# Mutating a minibinder against a nucleotidyltransferase domain-containing protein

The target was a nucleotidyltransferase domain-containing protein from Methanomicrobiales.

Target sequence: MDEIRAFASVVRARFRIDRIILFGSVASGTLHEGSDIDLIVVGDFSGRFHQRIAALLDLTDLPVEPLCYTPEEFRHLLDEQNTFILSALSEGIDL

Starting binder: MSAEELVEKYYEEFLKLFREKSSKNPDPKKESTYKYFFNNAEDMYEDFKKGEFSPELAARLIRKFLKFLEAQ

Here is the predicted structure of the unmutated complex.
């Protein structure tokens, strides 16, 4: 957990971030060797979705899987009641 | 298997599952989810084919999108 929060701090230092949400197996406490660290990151990103992810992966050697949204994109997904986002928020931990 | 071959394999599997989920689930909320993953996977595959995105990262991300889609 400390390493994940340290990564979140590095991300906040490099980008203007609204939210970072830890979800998936690490958030639910089903930790096992090789578990991915699933993150939703809401902030002032530009470029294509996969390019944003690559930029965050360059900041750490941790096995993170960050899904990066702009605030407008995130709001739109919530307005559409996107089931993936709603499920991740229901189990997620704000960092 | 090479990273490029894995991208093609995972993308084919992703498209198959996307079509299956979309045809069986008319719920607009689930359609938003499926379409979102599809659009992002399509963008990434496009950049991969142009040589503009790492094959290793593309394989990793498409596999992750496939797993998220399976859970829906």
């Amino acid at each position: 957990m400390d390493e994940i929060r340290a990564f979140a701090s590095v991300v906040r230092a490099r980008f203007r971030i609204d939210r970072i949400i830890l979800f998936g197996s690490v958030a639910s406490g089903t930790l096992h060797e090789g578990s991915d660290i699933d993150l939703i990151v809401v902030g002032d990103f530009s470029g294509r979705f996969h390019q944003r992810i690559a930029a965050l992966l360059d900041l750490t050697d941790l096995p993170v899987e960050p899904l990066c949204y702009t605030p407008e994109e995130f709001r739109h997904l919530l307005d559409e009641q996107n089931t993936f986002i709603l499920s991740a928020l229901s189990e997620g931990i704000d960092l | 298997m090479s990273a490029e071959e894995l991208v093609e394999k995972y993308y084919e599997e992703f498209l198959k599952l996307f079509r299956e989920k979309s045809s069986k689930n008319p719920d607009p909320k689930k359609e938003s989810t499926y379409k979102y993953f599809f659009n992002n996977a399509e963008d990434m595959y496009e950049d991969f084919k142009k040589g503009e995105f790492s094959p290793e990262l593309a394989a990793r991300l498409i596999r992750k999108f496939l797993k998220f889609l399976e859970a829906q």

All structures and binding effects described here were predicted by computation, and none was measured experimentally.

1. Binder methionine 44, which lay against target His50, was changed to alanine. Predicted affinity fell sharply, and the starting design remained the running best. Ala44 hardly reached His50, suggesting that the longer side chain was needed to cover the ring.

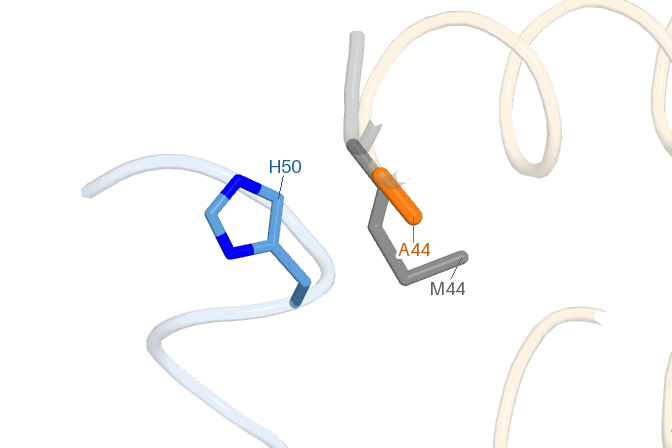
Methionine 44 to alanine beside target His50, with the old side chain gray, the new one orange and target residues blue. Here and below, any dashes link polar atoms that lie close in one sampled model; only those that persist from model to model count as bonds in the text.

2. Phenylalanine 65, resting on target Phe49, was mutated to isoleucine. This was predicted to be damaging and was dropped. Ile65 made no lasting target contact, probably because its short, branched chain lacked the ring's reach.

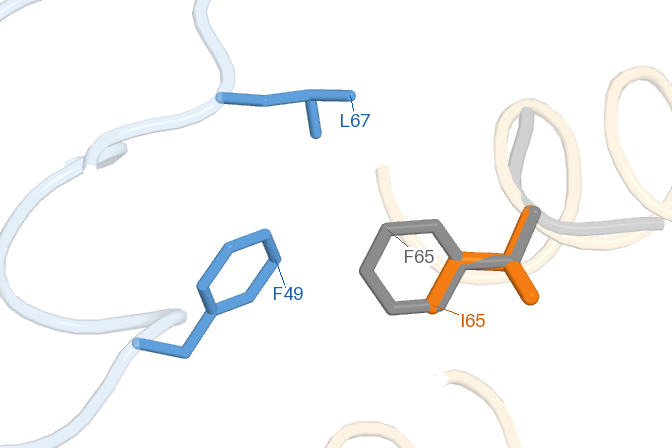
Phenylalanine 65 to isoleucine, with target Phe49 and Leu67.

3. This variant combined methionine 44 to alanine with glutamine 72 to leucine. Met44 had touched target His50, while Gln72 had hydrogen-bonded to target Thr83 and touched Phe84. Predicted affinity fell steeply, and neither mutation was kept. Ala44 reached His50 here, but Leu72 only grazed Thr83. Since the alanine alone had fared badly, the leucine's share was unclear.

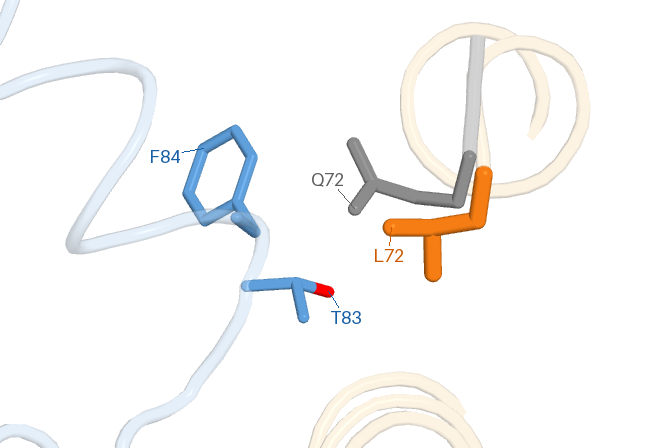
Glutamine 72 to leucine, with target Thr83 and Phe84.

4. Asparagine 40, against target Phe49, was changed to aspartate. The mutation was predicted to be strongly damaging and was discarded. Asp40 still touched Phe49, so the cost may have come from placing a negative charge beside an aromatic ring.

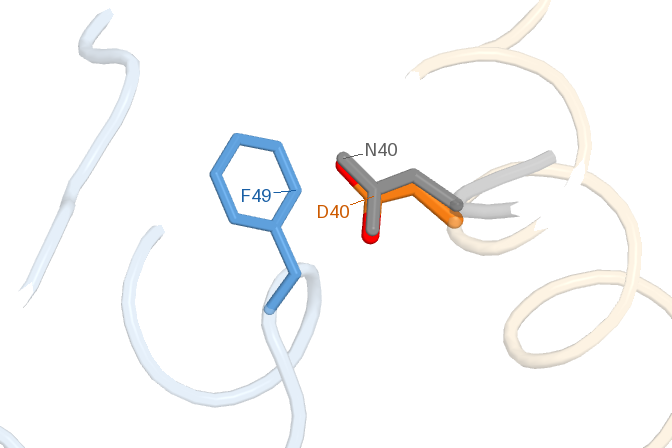
Asparagine 40 to aspartate, with target Phe49.

5. Phenylalanine 37 to alanine accompanied arginine 60 to glutamine. Phe37 had contacted target Phe84; Arg60 had touched target Leu57, hydrogen-bonded to the Val64 backbone and paired with Glu65. Predicted affinity fell greatly, leaving the running best unchanged. The binder could not be placed reliably, and neither mutation could be singled out.

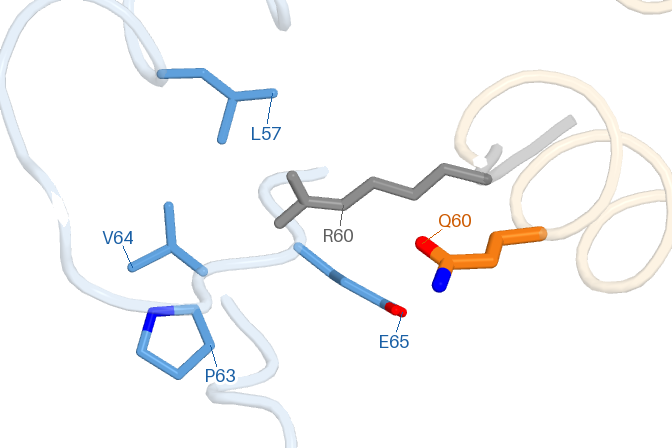
Arginine 60 to glutamine, with target Leu57, Pro63, Val64 and Glu65.

6. Lysine 30, which grazed target Thr83, was changed to glutamate, and phenylalanine 53, against target His50 and Ala54, to histidine. The pair was predicted to be severely damaging and was not retained. Glu30 had no stable contact, and His53 kept only His50. Reduced nonpolar coverage, the charge reversal or both may have mattered.

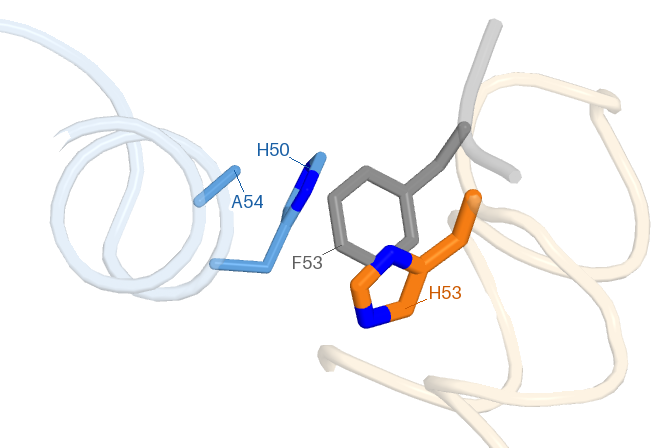
Phenylalanine 53 to histidine, with target His50 and Ala54.

7. Lysine 30, near target Thr83, was mutated to proline, and glutamate 46, salt-bridged to target Arg48, to phenylalanine. Predicted affinity fell far below that of the running best, and both were dropped. No dependable binding arrangement emerged. Proline may have disturbed the binder's second helix, and phenylalanine could not supply the lost charge.

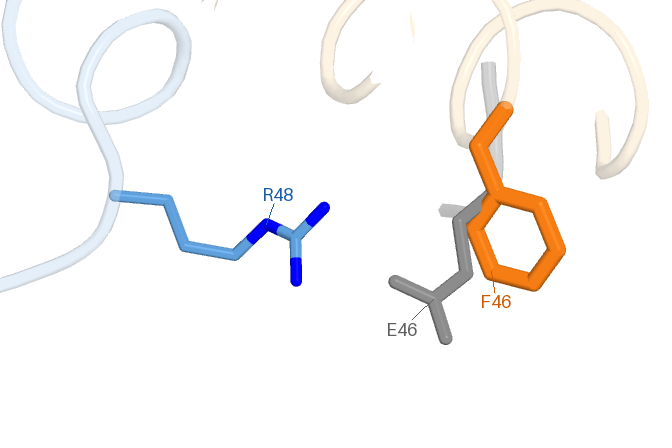
Glutamate 46 to phenylalanine, with target Arg48.

8. Asparagine 40 to lysine came with phenylalanine 68 to tyrosine. Asn40 had touched target Phe49, and Phe68 had sat among target Phe23, Asp38, Leu67 and Phe84. Predicted affinity rose, making this variant the running best. Lys40 stayed on Phe49, while Tyr68 kept the ring's contacts and hydrogen-bonded to Asp38, although binder Asp43 lost its salt bridge to target Arg48. The hydroxyl plausibly suited this nonpolar patch with an acidic edge, but neither mutation was tested alone.

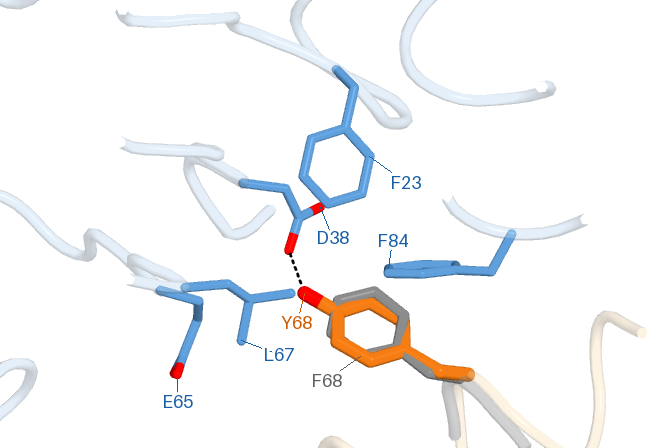
Phenylalanine 68 to tyrosine, with target Phe23, Asp38, Glu65, Leu67 and Phe84.

9. Phenylalanine 65, now against target Phe49 and Leu67, was changed to tyrosine, and glutamine 72, on target Thr83 and Phe84, to asparagine. The variant was predicted to be highly damaging and was set aside. Tyr65 preserved the packing, but Asn72 lost the Thr83 hydrogen bond and only brushed Phe84. The shorter amide or a poorly accommodated hydroxyl could have been responsible.

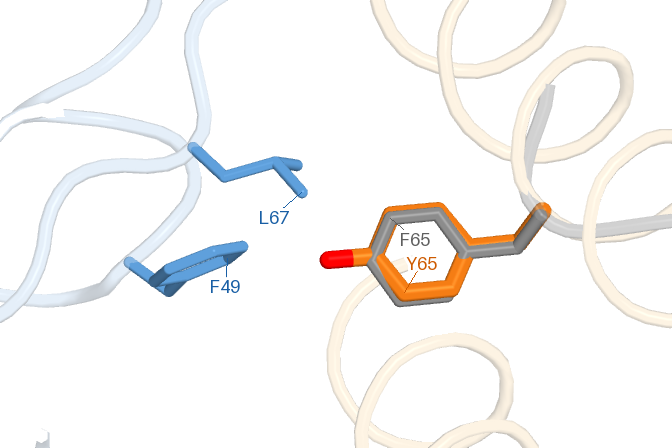
Phenylalanine 65 to tyrosine, with target Phe49 and Leu67.

10. Lysine 29, which touched and hydrogen-bonded to target Gln81, was mutated to arginine. The change was predicted to be tolerated, without displacing the running best. Arg29 kept the packing but not the hydrogen bond, suggesting that this bond contributed little.

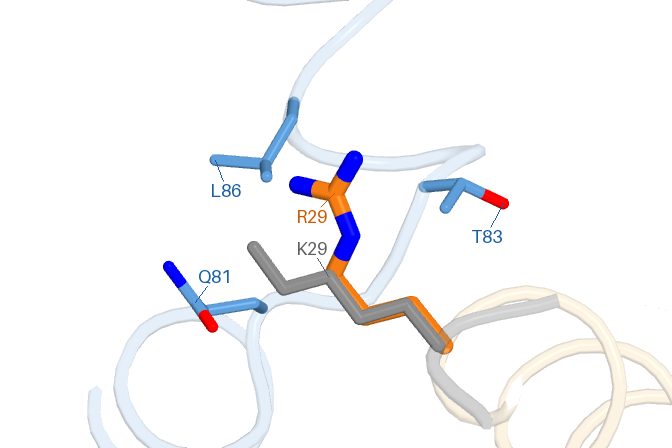
Lysine 29 to arginine, with target Gln81, Thr83 and Leu86.

11. Phenylalanine 37 to leucine was paired with glutamine 72 to glycine. Both original residues had touched target Phe84, and Gln72 had also bonded to Thr83. Predicted affinity fell markedly, and the pair was rejected. Neither replacement held a target contact, so leaving Phe84 less covered was a likely cost.

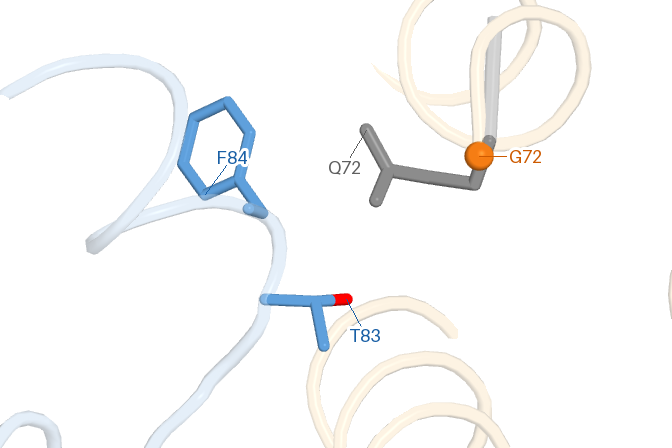
Glutamine 72 to glycine, with target Thr83 and Phe84.

12. Binder tyrosine 36, which hydrogen-bonded to target Tyr69 and lay against it and Leu77, was changed to aspartate. This was predicted to be advantageous and entered the running best. Binder Asp36 retained only the Leu77 contact, but binder Ser32 gained hydrogen bonds to target Glu80 and Asn82. The smaller residue may have let the helix settle closer there.

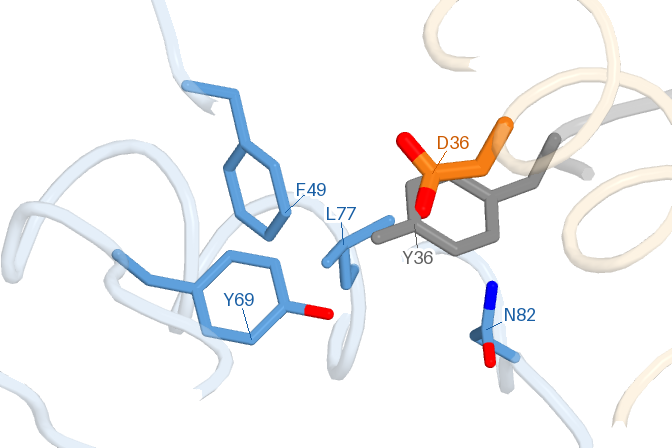
Tyrosine 36 to aspartate, with target Phe49, Tyr69, Leu77 and Asn82.

13. Proline 26, a loop residue without lasting target contact, was mutated to serine, and lysine 30, grazing target Thr83, to arginine. Predicted affinity rose, and both were carried forward. Neither gained contacts itself, but the backbones of binder Lys29 and target Thr83 became hydrogen-bonded, and binder Gln72 packed against target Phe84. The benefit may have been indirect, through an adjustment of the binder's loop.

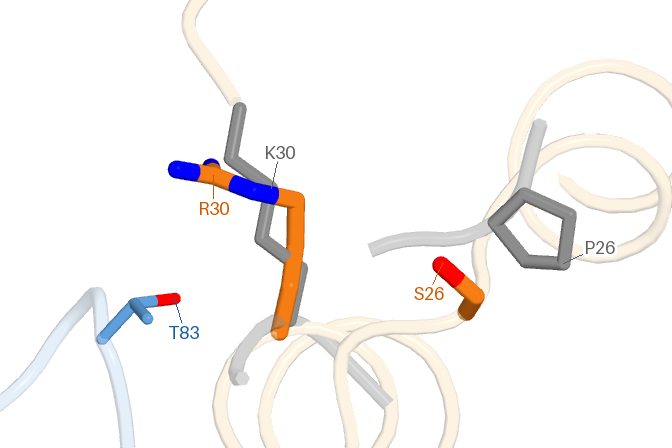
Lysine 30 to arginine and proline 26 to serine, with target Thr83.

14. Lysine 29 to glutamine accompanied tyrosine 68 to arginine. Lys29 had contacted target Gln81 and Thr83, and Tyr68 target Phe23, Asp38, Leu67 and Phe84. Predicted affinity held roughly level, and the running best stood. Gln29 added a hydrogen bond to Gln81. Arg68 lost Phe23 but formed a salt bridge with Asp38 and bonded to the backbone of target Glu65, perhaps compensating for the missing ring.

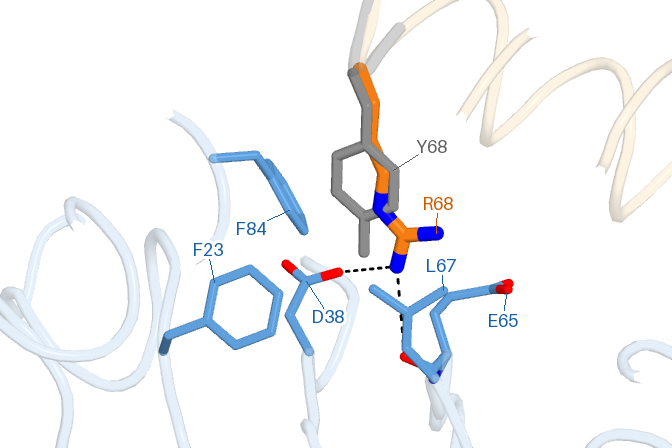
Tyrosine 68 to arginine, with target Phe23, Asp38, Glu65, Leu67 and Phe84.

15. Phenylalanine 53, now on target His50 and Gln51, was changed to tyrosine. The mutation was predicted to be tolerated but was not adopted. Tyr53 kept those contacts and hydrogen-bonded to the His50 backbone, a gain that may only have repaid the cost of removing water from the hydroxyl.

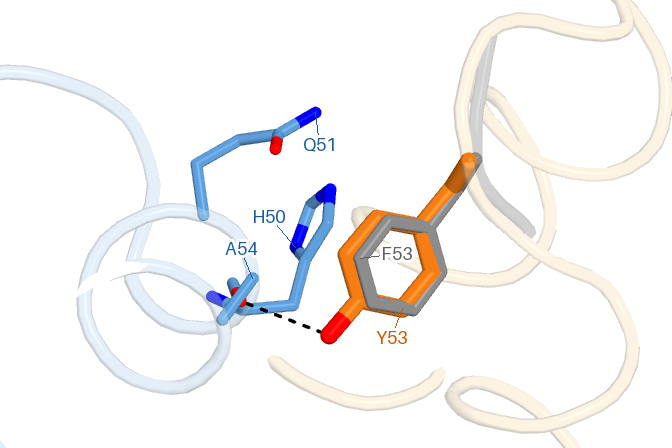
Phenylalanine 53 to tyrosine, with target His50, Gln51 and Ala54.

16. Binder leucine 57, in faint contact with target Ala54 and Leu57, was mutated to valine. Predicted affinity scarcely moved, and leucine stayed. Val57 touched the same residues just as lightly, consistent with a peripheral role.

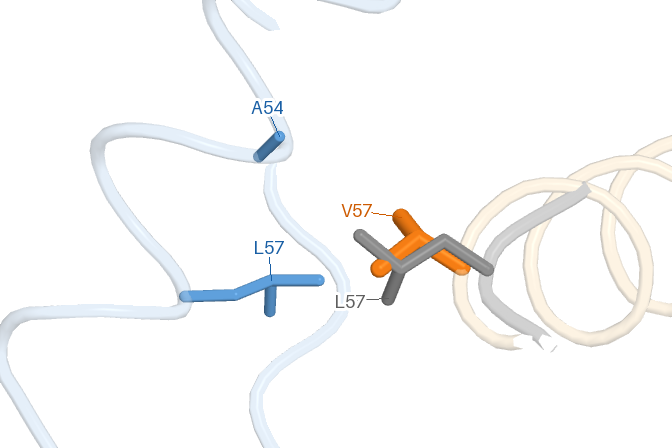
Binder leucine 57 to valine, with target Ala54 and Leu57.

17. Binder aspartate 36, on target Leu77, was changed to leucine, and lysine 64 to histidine. Lys64 had formed salt bridges with target Asp36 and Asp38 and touched Glu65. The combination was predicted to be very damaging and was discarded. Leu36 still met Leu77, while His64 hydrogen-bonded to Asp38 but made no salt bridges. Losing positive charge beside this acidic cluster was a likely cause, although the leucine may have contributed.

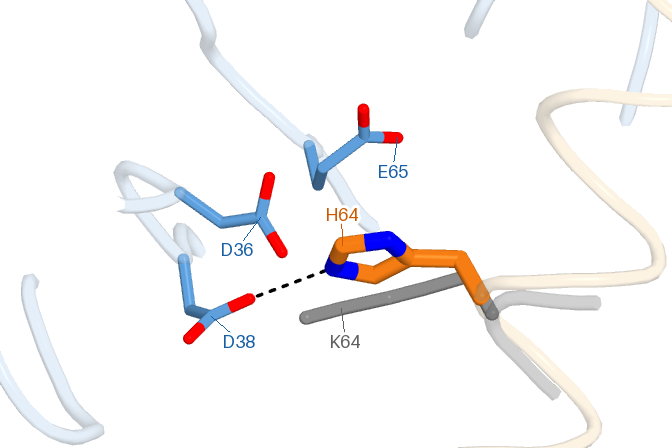
Lysine 64 to histidine, with target Asp36, Asp38 and Glu65.

Variant 13 was the best overall, with predicted affinity far above that of the start. It carried proline 26 to serine, lysine 30 to arginine, tyrosine 36 to aspartate, asparagine 40 to lysine and phenylalanine 68 to tyrosine.

Final binder: MSAEELVEKYYEEFLKLFREKSSKNSDPKRESTYKDFFNKAEDMYEDFKKGEFSPELAARLIRKFLKYLEAQ

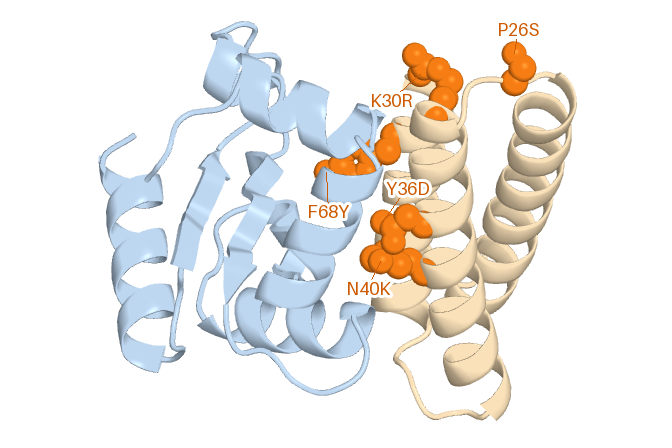
The final complex, with the target pale blue, the binder pale orange and side chains that differ from the start as orange spheres.

The predictions favored large nonpolar binder side chains over the target's rings: Met44 on His50 and Phe65 on Phe49. Combined mutations suggested, less directly, keeping binder Phe37 on target Phe84 and binder Gln72 on target Thr83. Binder position 53 accepted phenylalanine or tyrosine, while position 68 suited tyrosine or arginine, which could both pack and bond to target Asp38.

The favored designs also matched charges, with binder Arg60 and Lys64 facing target Glu65, Asp36 and Asp38, and binder Glu46 and Asp47 facing target Arg48. Aspartate was preferred to tyrosine at binder position 36, near the hydrogen bonds from binder Ser32 and Thr33, and positions 29 and 57 allowed some variation. The predictions argued against aspartate at binder position 40, shorter side chains at 44 or 65 and, from paired mutations only, removing the charges at 46, 60 or 64.